The starting design was an antibody Fv modelled against a segment of pyruvate kinase from Bacillaceae, where it lay across a largely acidic surface of strands and loops.

Target sequence: MNKYTIDRFEGNIAVLLKKGKETLEKDVPVSSFTGEVNEGDIVEEITSGNKNTYRPLREETKSRRQEAEDLLTRIKNKNDQ

Starting design: VH: EVQLVQSGAEVKKPGSSVKVSCKASGYNFTDSGISWVRQAPGQGLEWMGEIYPKRDKTYYAQKFQGRVTITADESTSTAYMELSSLRSEDTAVYYCARLLRFGRALDYWGQGTLVTVSS VL: NFMLTQPHSVSESPGKTVTISCTRSSGSIGSRFVQWYQQRPGSAPTTVIYRYDERPSGVPDRFSGSIDSSSNSASLTISGLKTEDEADYYCQSYSIRSPSRVFGGGTKLTVL

The two are predicted to dock like this:
Amino acid sequence: MNKYTIDRFEGNIAVLLKKGKETLEKDVPVSSFTGEVNEGDIVEEITSGNKNTYRPLREETKSRRQEAEDLLTRIKNKNDQ
Amino acid sequence: EVQLVQSGAEVKKPGSSVKVSCKASGYNFTDSGISWVRQAPGQGLEWMGEIYPKRDKTYYAQKFQGRVTITADESTSTAYMELSSLRSEDTAVYYCARLLRFGRALDYWGQGTLVTVSS
Amino acid sequence: NFMLTQPHSVSESPGKTVTISCTRSSGSIGSRFVQWYQQRPGSAPTTVIYRYDERPSGVPDRFSGSIDSSSNSASLTISGLKTEDEADYYCQSYSIRSPSRVFGGGTKLTVL
């Protein structure tokens, strides 16, 4: 199962970074997303026949944000001591 | 240091065309898009269109579709905006600006090019 | 198509705090990032906020941004107001399916 992070939008093209291999960029039309997306969102690639669509992973996106916030909090508390 | 340097001011007659240049330096030209924004005297900012040189893709505001042509020359790191069939309401300062790769801001702006359309 | 609506002008005294609003007419304010630009008289605009609330290097931390989903708006807040903050301020957002960029009408900030 292929997962990507939305790096940026360039017009109606989204540039995706493959999760785990972030040097691999993939360009997809924004029309291929099955829901509303923003930069930084995690999506999964869904293949049906010769078409790929990209489904937002809401819970995984939230979990990634929470992990980053928790790490920054630990770093701040350590530096405050 | 990132710089966007635009061509000089122009005075044009109605019905003619103008082509403004925007020479970029201090970064890899194809890594960022270039957006064109104009400002009539005493008015706000109005987006005209933008080009992504890496993709050779160009997008235009609907208001200018058919009258504006935006191009880029990678060998000279220069973007161009050509506006045709000029009218008096096209009198404005025309800006080019670099699209920040992340966050989609226009992070560096050219100095502006005044185009005056008068008979 | 959407519009971004800003107050035409705001004013406040040095040292005080001002907030400039930017209301999106259709679609959620939270769907597409909002940028803020400062334009001093006779100068090209410069970026003071991007991605709702992030500051470019060199922009003082007294500039901050936020959004409010209930009013469908973004806000630029300037605390510790200085006379050099007197400028026009524009919000900007975008659409991606029919690609476009939209600026708010601009807000003239006067520091008295």
């Amino acid at each position: 199962m292929n997962k990507y992070t939305i790096d940026r939008f360039e017009g109606n093209i989204a540039v995706l970074l493959k999760k785990g291999k972030e040097t691999l960029e993939k360009d997809v039309p924004v029309s291929s997303f099955t829901g509303e997306v923003n930069e930084g969102d995690i999506v999964e690639e869904i293949t049906s026949g010769n078409k790929n669509t990209y489904r937002p992973l809401r819970e995984e996106t939230k979990s990634r944000r929470q992990e980053a916030e928790d790490l920054l909090t630990r770093i701040k508390n350590k530096n405050d001591q | 240091e990132v710089q966007l340097v635009q061509s000089g001011a122009e005075v044009k007659k109605p019905g003619s065309s103008v082509k403004v240049s925007c020479k970029a330096s201090g970064y890899n030209f194809t890594d960022s898009g270039i957006s064109w924004v104009r400002q009539a005297p005493g008015q706000g900012l109005e987006w005209m269109g933008e080009i992504y040189p890496k993709r050779d893709k160009t997008y235009y505001a609907q208001k200018f579709q058919g009258r504006v042509t935006i191009t880029a020359d990678e060998s000279t790191s220069t973007a161009y905006m050509e506006l045709s069939s000029l009218r008096s309401e096209d009198t404005a300062v025309y800006y080019c600006a670099r699209l920040l790769r992340f966050g989609r801001a226009l992070d560096y702006w050219g100095q502006g090019t005044l185009v005056t359309v008068s008979s | 198509n959407f519009m971004l609506t800003q107050p035409h002008s705001v004013s406040e005294s040095p040292g005080k705090t001002v907030t400039i609003s930017c209301t999106r007419s259709s679609g959620s304010i939270g769907s597409r990032f909002v940028q803020w630009y400062q334009q001093r008289p006779g100068s090209a605009p410069t970026t003071v906020i991007y991605r709702y609330d992030e500051r470019p290097s060199g922009v003082p931390d007294r500039f901050s941004g936020s959004i409010d989903s209930s009013s469908n708006s973004a806000s630029l807040t300037i605390s510790g107001l200085k006379t050099e903050d007197e400028a026009d301020y524009y919000c900007q957002s975008y659409s991606i399916r029919s690609p476009s960029r939209v600026f708010g009408g601009g807000t003239k900030l006067t520091v008295l």

All structures and changes in binding described here were computed rather than measured. Numbering is sequential along each chain, and residues without a VH or VL label belong to the target.

VH supplied the salt bridges: VH Lys54 to target Glu25, VH Arg55 to Glu10 and Asp27, and VH Arg101 to Asp7 and Glu25. All three also lay near the like charge of target Arg8. VH Tyr52 rested on Glu10, while VH Tyr59 and VL Pro99 met the Gly11–Asn12 loop. VL Ile96 touched Phe9 and Val30, and CDR-L1 lay along Glu36 to Glu39. Each substitution was made in the best design so far, called the parent.

## Design 1: VL Phe33→Tyr

VL Phe33→Tyr was computed to be favorable, and this design became the parent. The phenylalanine had packed against target Asn38 and Glu39. The tyrosine kept only the Glu39 contact, and VH Arg104 lost its own contact with that residue. A hydroxyl may suit such a polar loop, but no new hydrogen bond appeared to explain the gain.

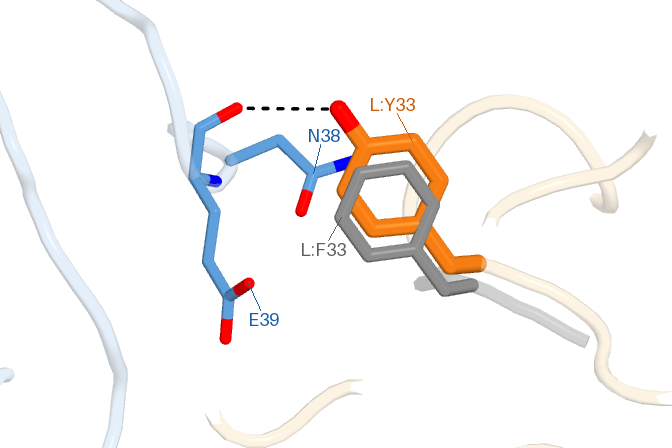
VL Phe33→Tyr beside target Asn38 and Glu39, with the old side chain gray, the new one orange and the target residues blue. These views use one predicted model apiece and draw its polar contacts as dashes; the text goes by what most predictions agree on, which may be fewer bonds.

## Design 2: VH Tyr59→Trp

Predicted affinity fell with VH Tyr59→Trp, so the parent was kept. The tyrosine had lain against target Gly11 and Asn12, hydrogen bonding to the latter. Tryptophan settled on Glu10 instead, and the binder shifted. Among other changes, VH Lys54 replaced VH Arg101 as a partner of Glu25, and VL Ile96 left Val30. The larger ring probably did not fit the original site.

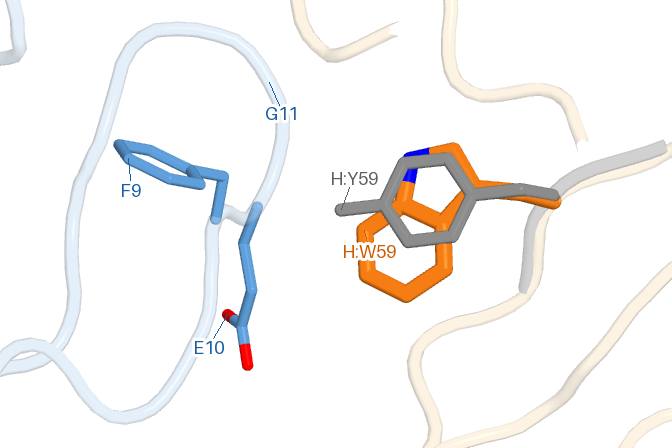
VH Tyr59→Trp near target Phe9, Glu10 and Gly11, with the parent superposed on the new pose.

## Design 3: VH Tyr59→Asn

VH Tyr59→Asn came out far behind in the prediction. The binder could no longer be placed reliably, leaving the fate of its contacts with target Gly11 and Asn12 unknown. Asparagine can hydrogen bond but is much shorter than tyrosine. Together with the tryptophan result, this suggested a need for tyrosine's particular reach and shape.

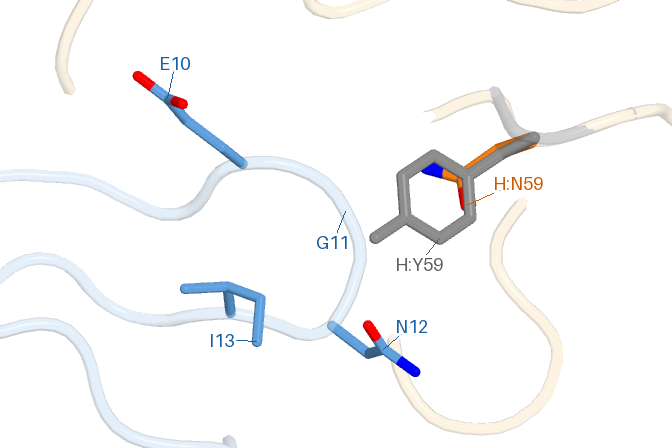
VH Tyr59→Asn laid onto the parent's pose, near target Glu10, Gly11, Asn12 and Ile13.

## Design 4: VH Arg101→Asp

VH Arg101→Asp was computed to be strongly unfavorable. The CDR-H3 arginine had formed salt bridges with target Asp7 and Glu25 while packing against Arg8, and the variant had no dependable binding mode. Charge reversal probably turned attraction to those carboxylates into repulsion, outweighing any benefit near Arg8.

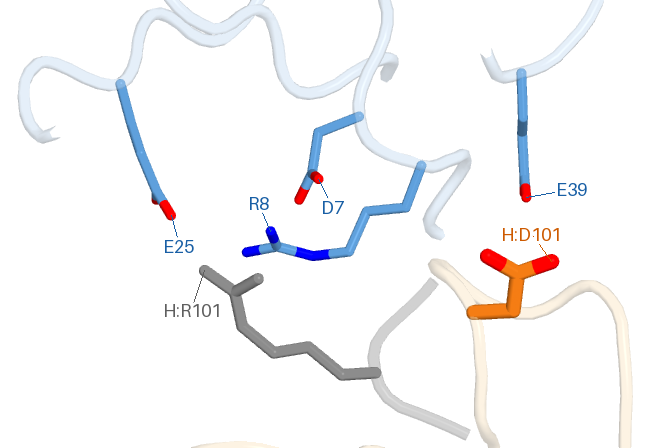
VH Arg101→Asp laid onto the parent's pose, among target Asp7, Arg8, Glu25 and Glu39.

## Design 5: VH Tyr52→Leu

With VH Tyr52→Leu, the modelled interface deteriorated sharply. The ring had rested on target Glu10, and without it the binder's position was uncertain. Leucine is hydrophobic, but its branched side chain may be a poor substitute for a flat aromatic face.

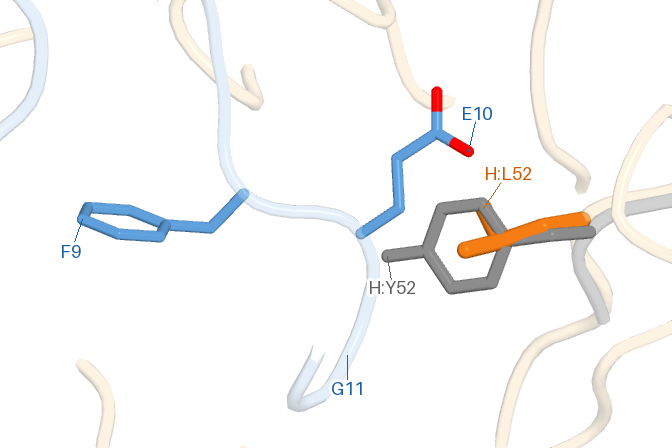
VH Tyr52→Leu laid onto the parent's pose, beside target Phe9, Glu10 and Gly11.

## Design 6: VH Tyr52→Arg

Predicted affinity fell steeply with VH Tyr52→Arg. In principle, arginine could have traded the packing on target Glu10 for a salt bridge, but no well-defined complex emerged. Since neither a hydrophobic nor a cationic replacement served, the fit of the tyrosine itself probably mattered.

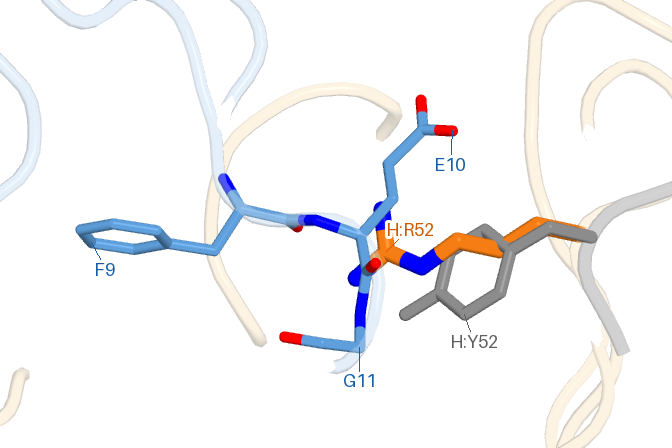
VH Tyr52→Arg laid onto the parent's pose, beside target Phe9, Glu10 and Gly11.

## Design 7: VH Arg55→Lys

VH Arg55→Lys came out behind in the prediction. Arginine had packed against target Glu10 and paired with both Glu10 and Asp27, whereas the lysine variant could not be positioned with confidence. The charge was unchanged, which pointed to the broad guanidinium group and its ability to engage neighboring carboxylates at once.

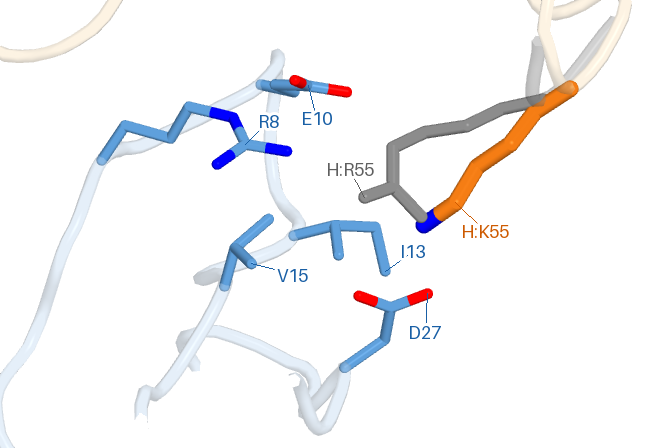
VH Arg55→Lys laid onto the parent's pose, near target Arg8, Glu10 and Asp27.

## Design 8: VL Tyr33→Gly

VL Tyr33→Gly was computed to be highly unfavorable, and design 1 remained the parent. The substitution removed the ring that lay on target Glu39 and left the binding geometry unresolved. Both phenylalanine and tyrosine had supported a defined complex, so aromatic bulk seemed important here, although glycine may also have loosened CDR-L1.

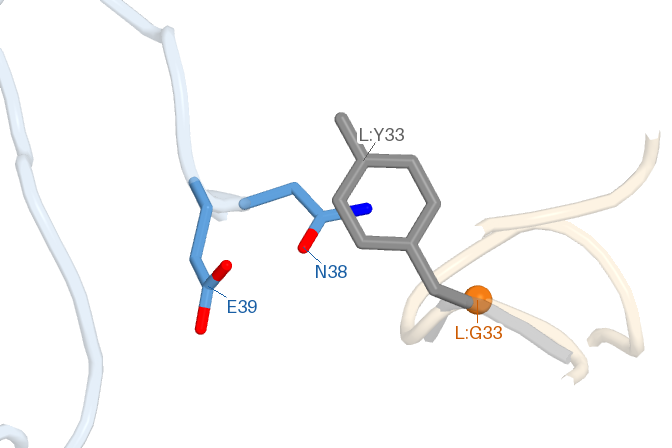
VL Tyr33→Gly laid onto the parent's pose, next to target Asn38 and Glu39.

## Design 9: VL Pro99→Asn

Predicted affinity rose markedly with VL Pro99→Asn, which was carried forward. Proline had packed against target Gly11 and Asn12. Asparagine stayed against Gly11 and added a hydrogen bond to its backbone, something a proline side chain cannot do.

The binder also shifted. VH Arg55 exchanged Glu10 for Glu25, VH Tyr59 left Gly11 and hydrogen bonded to Glu10, and VH Tyr52 gained contact with Arg8. The improvement plausibly reflected both the new backbone bond and this wider rearrangement.

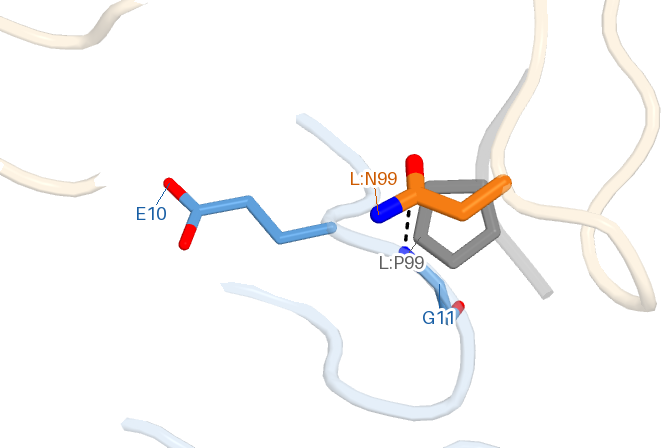
VL Pro99→Asn near target Glu10 and Gly11, with the previous parent superposed on the new pose.

## Design 10: VL Ile96→Val

The modelled interface deteriorated when VL Ile96→Val was made in the new parent. Isoleucine had reached a hydrophobic patch formed by target Phe9 and Val30, while valine only grazed Gly11 and Asn12. Being one carbon smaller apparently left it short of the patch.

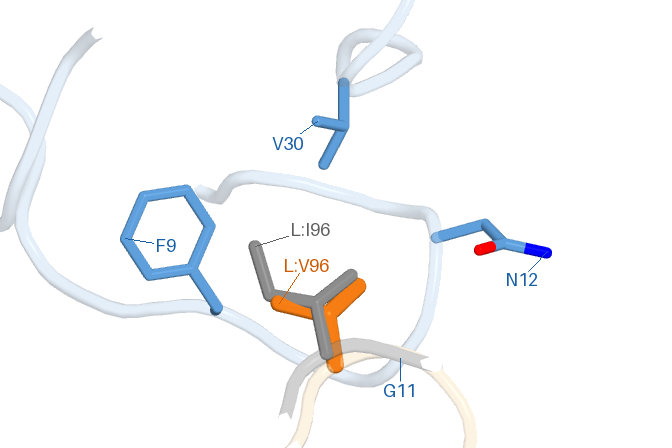
VL Ile96→Val with target Phe9, Gly11, Asn12 and Val30.

## Design 11: VH Arg104→Tyr

VH Arg104→Tyr finished far behind the parent in the prediction. In that parent, the arginine formed a salt bridge with target Glu69 and leaned on the helical residue Leu72. Tyrosine lay against Glu39 instead, and VL Tyr33 lost both its packing and its hydrogen bond to the Glu39 backbone. The new ring thus seemed to cost an ion pair while displacing a useful neighbor.

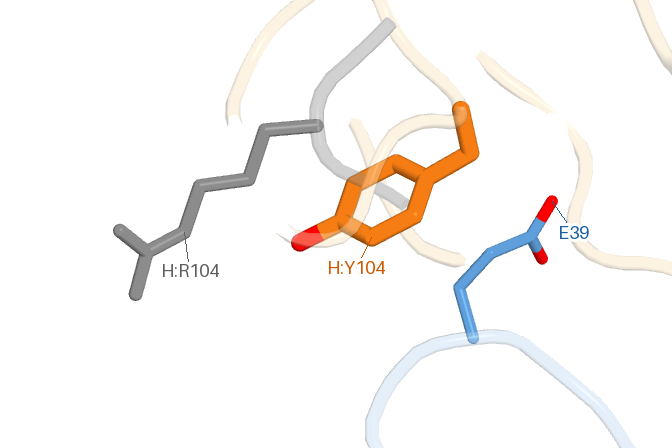
VH Arg104→Tyr beside target Glu39, with the parent superposed on the new pose.

## Design 12: VL Tyr94→Leu

VL Tyr94→Leu brought a large fall in predicted affinity. This CDR-L3 tyrosine had packed against target Phe9 and hydrogen bonded to the backbone of Gly11. The variant gave no trustworthy pose, perhaps because leucine has neither the ring nor the hydroxyl to fill this dual role.

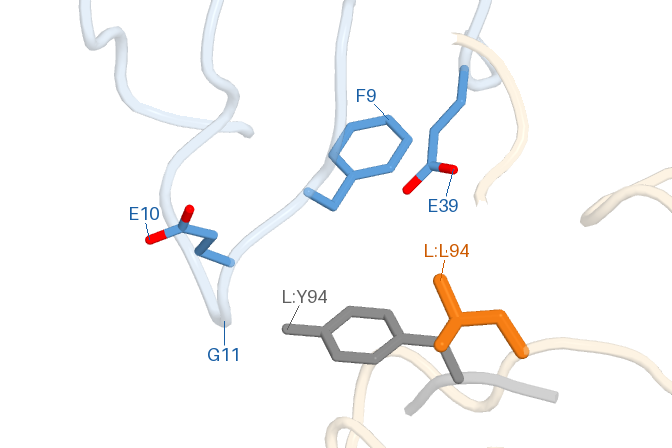
VL Tyr94→Leu with target Phe9, Glu10, Gly11 and Glu39.

## Design 13: VL Asp53→Leu

VL Asp53→Leu was computed to be very unfavorable. The aspartate had only brushed target Arg65, yet its replacement left the binder without a reliable placement. So slight a contact did not explain the loss, although the carboxylate might have offered longer-range attraction or supported CDR-L2.

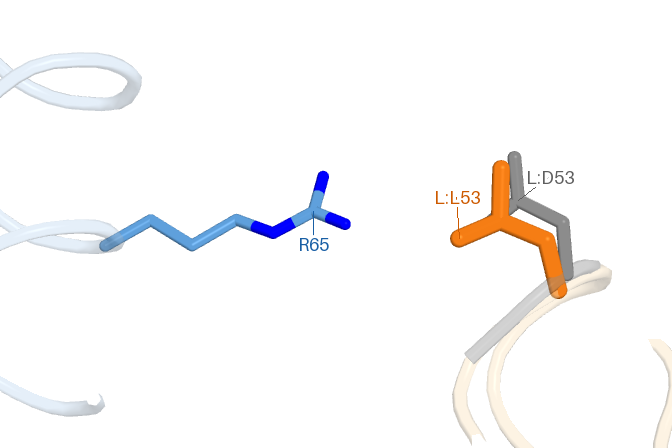
VL Asp53→Leu laid onto the parent's pose, near target Arg65.

## Design 14: VH Arg55→His

With VH Arg55→His, the modelled interface deteriorated severely. The parent's arginine now bridged target Glu25 and Asp27, still close to Arg8, and the variant yielded no convincing complex. Histidine is shorter and mostly uncharged at neutral pH, so it probably could not maintain those salt bridges.

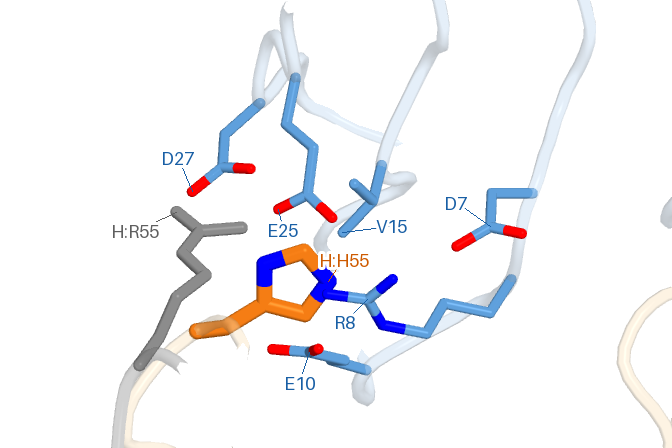
VH Arg55→His laid onto the parent's pose, near target Arg8, Glu10, Glu25 and Asp27.

## Design 15: VH Arg55→Trp

VH Arg55→Trp trailed far behind in the prediction, leaving design 9 as the parent. Tryptophan offered bulk but no charge for target Glu25 and Asp27, and its pose was uncertain. Lysine had cost less, though in an earlier parent. The series suggested that this position needed positive charge, preferably with arginine's geometry.

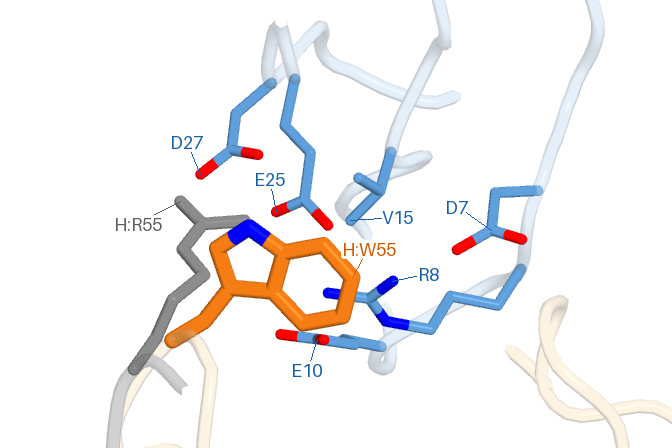
VH Arg55→Trp laid onto the parent's pose, near target Arg8, Glu10, Glu25 and Asp27.

## Design 16: VH Lys57→Arg

The modelled interface improved with VH Lys57→Arg, and this design became the parent. Lysine had paired with target Glu10 alone. Arginine kept that salt bridge and added one to Asp27, while coming close to Arg8. Its longer, forked side chain apparently gained more from spanning the carboxylates than it lost to the nearby positive charge.

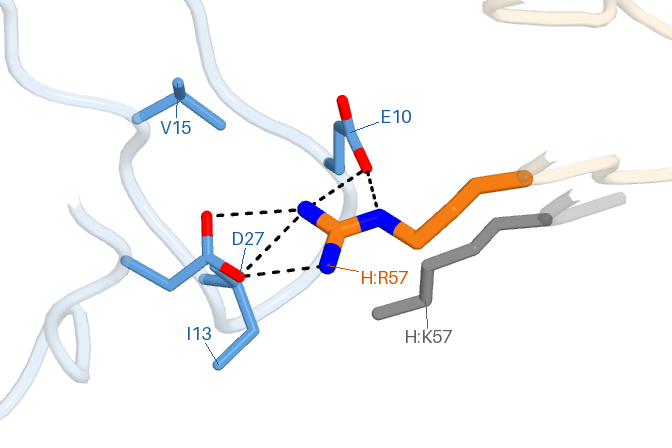
VH Lys57→Arg with target Glu10, Ile13, Val15 and Asp27.

## Design 17: VL Arg51→Tyr

Predicted affinity fell with VL Arg51→Tyr, which was not retained. The arginine had made no consistent contact with the target, and tyrosine only skimmed Glu39 and Arg65. Elsewhere, the backbone of VH Phe102 gained a hydrogen bond to Asp7, and VL Tyr94 gained one to the backbone of Phe9, while VH Phe102 lost its packing on Gly40. These mixed changes did not clearly account for the decline.

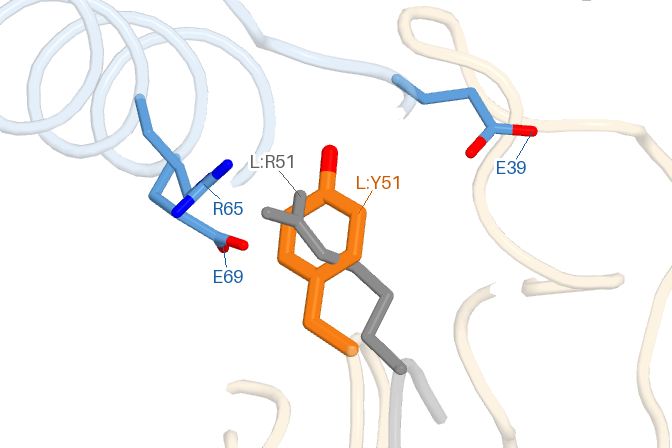
VL Arg51→Tyr with target Glu39, Arg65 and Glu69.

## The resulting design and the target's preferences

The best of the series was design 16, carrying VL Phe33→Tyr + VL Pro99→Asn + VH Lys57→Arg. It came out far ahead of the starting design in the prediction, with a confidently modelled interface.

Final design: VH: EVQLVQSGAEVKKPGSSVKVSCKASGYNFTDSGISWVRQAPGQGLEWMGEIYPKRDRTYYAQKFQGRVTITADESTSTAYMELSSLRSEDTAVYYCARLLRFGRALDYWGQGTLVTVSS VL: NFMLTQPHSVSESPGKTVTISCTRSSGSIGSRYVQWYQQRPGSAPTTVIYRYDERPSGVPDRFSGSIDSSSNSASLTISGLKTEDEADYYCQSYSIRSNSRVFGGGTKLTVL

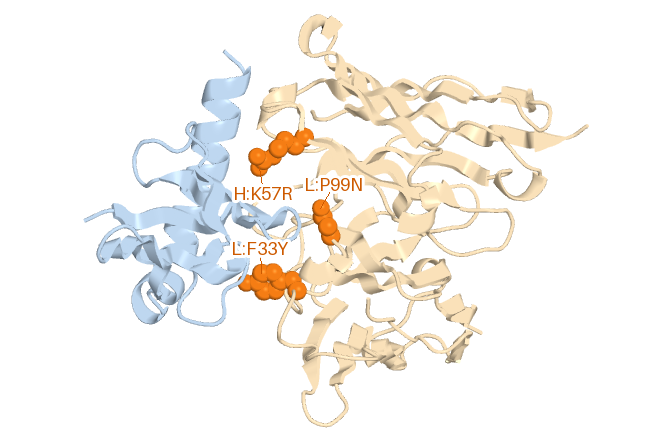
The whole final complex, with the target pale blue, the binder pale orange and the side chains that differ from the start shown as orange spheres.

Against the acidic patch of target Asp7, Glu10, Glu25 and Asp27, the predictions favored arginines at VH 55, 57 and 101, despite the nearby Arg8. Arginine outranked lysine at both positions where the two were compared. Beside these charges, tyrosines were preferred at VH 52 and 59, packed against Glu10. VH Phe102 covered Thr5, Asp7, Leu17 and Gly40 in the final model, but its contribution was not tested.

On the VL side, the predictions favored tyrosine at VL 33 against target Asn38 and Glu39, and isoleucine at VL 96 to reach Phe9. They also favored side chains able to hydrogen bond to the Gly11 backbone, as VL Tyr94 and VL Asn99 did. VH Arg104, VL Arg51 and VL Asp53 were better kept, although none was among the final model's main contacts.

The changes to avoid, according to the predictions, were removing or reversing the positive charges facing the acidic patch, replacing interface tyrosines with nonaromatic residues, enlarging the ring at VH 59 and shortening the side chain at VL 96.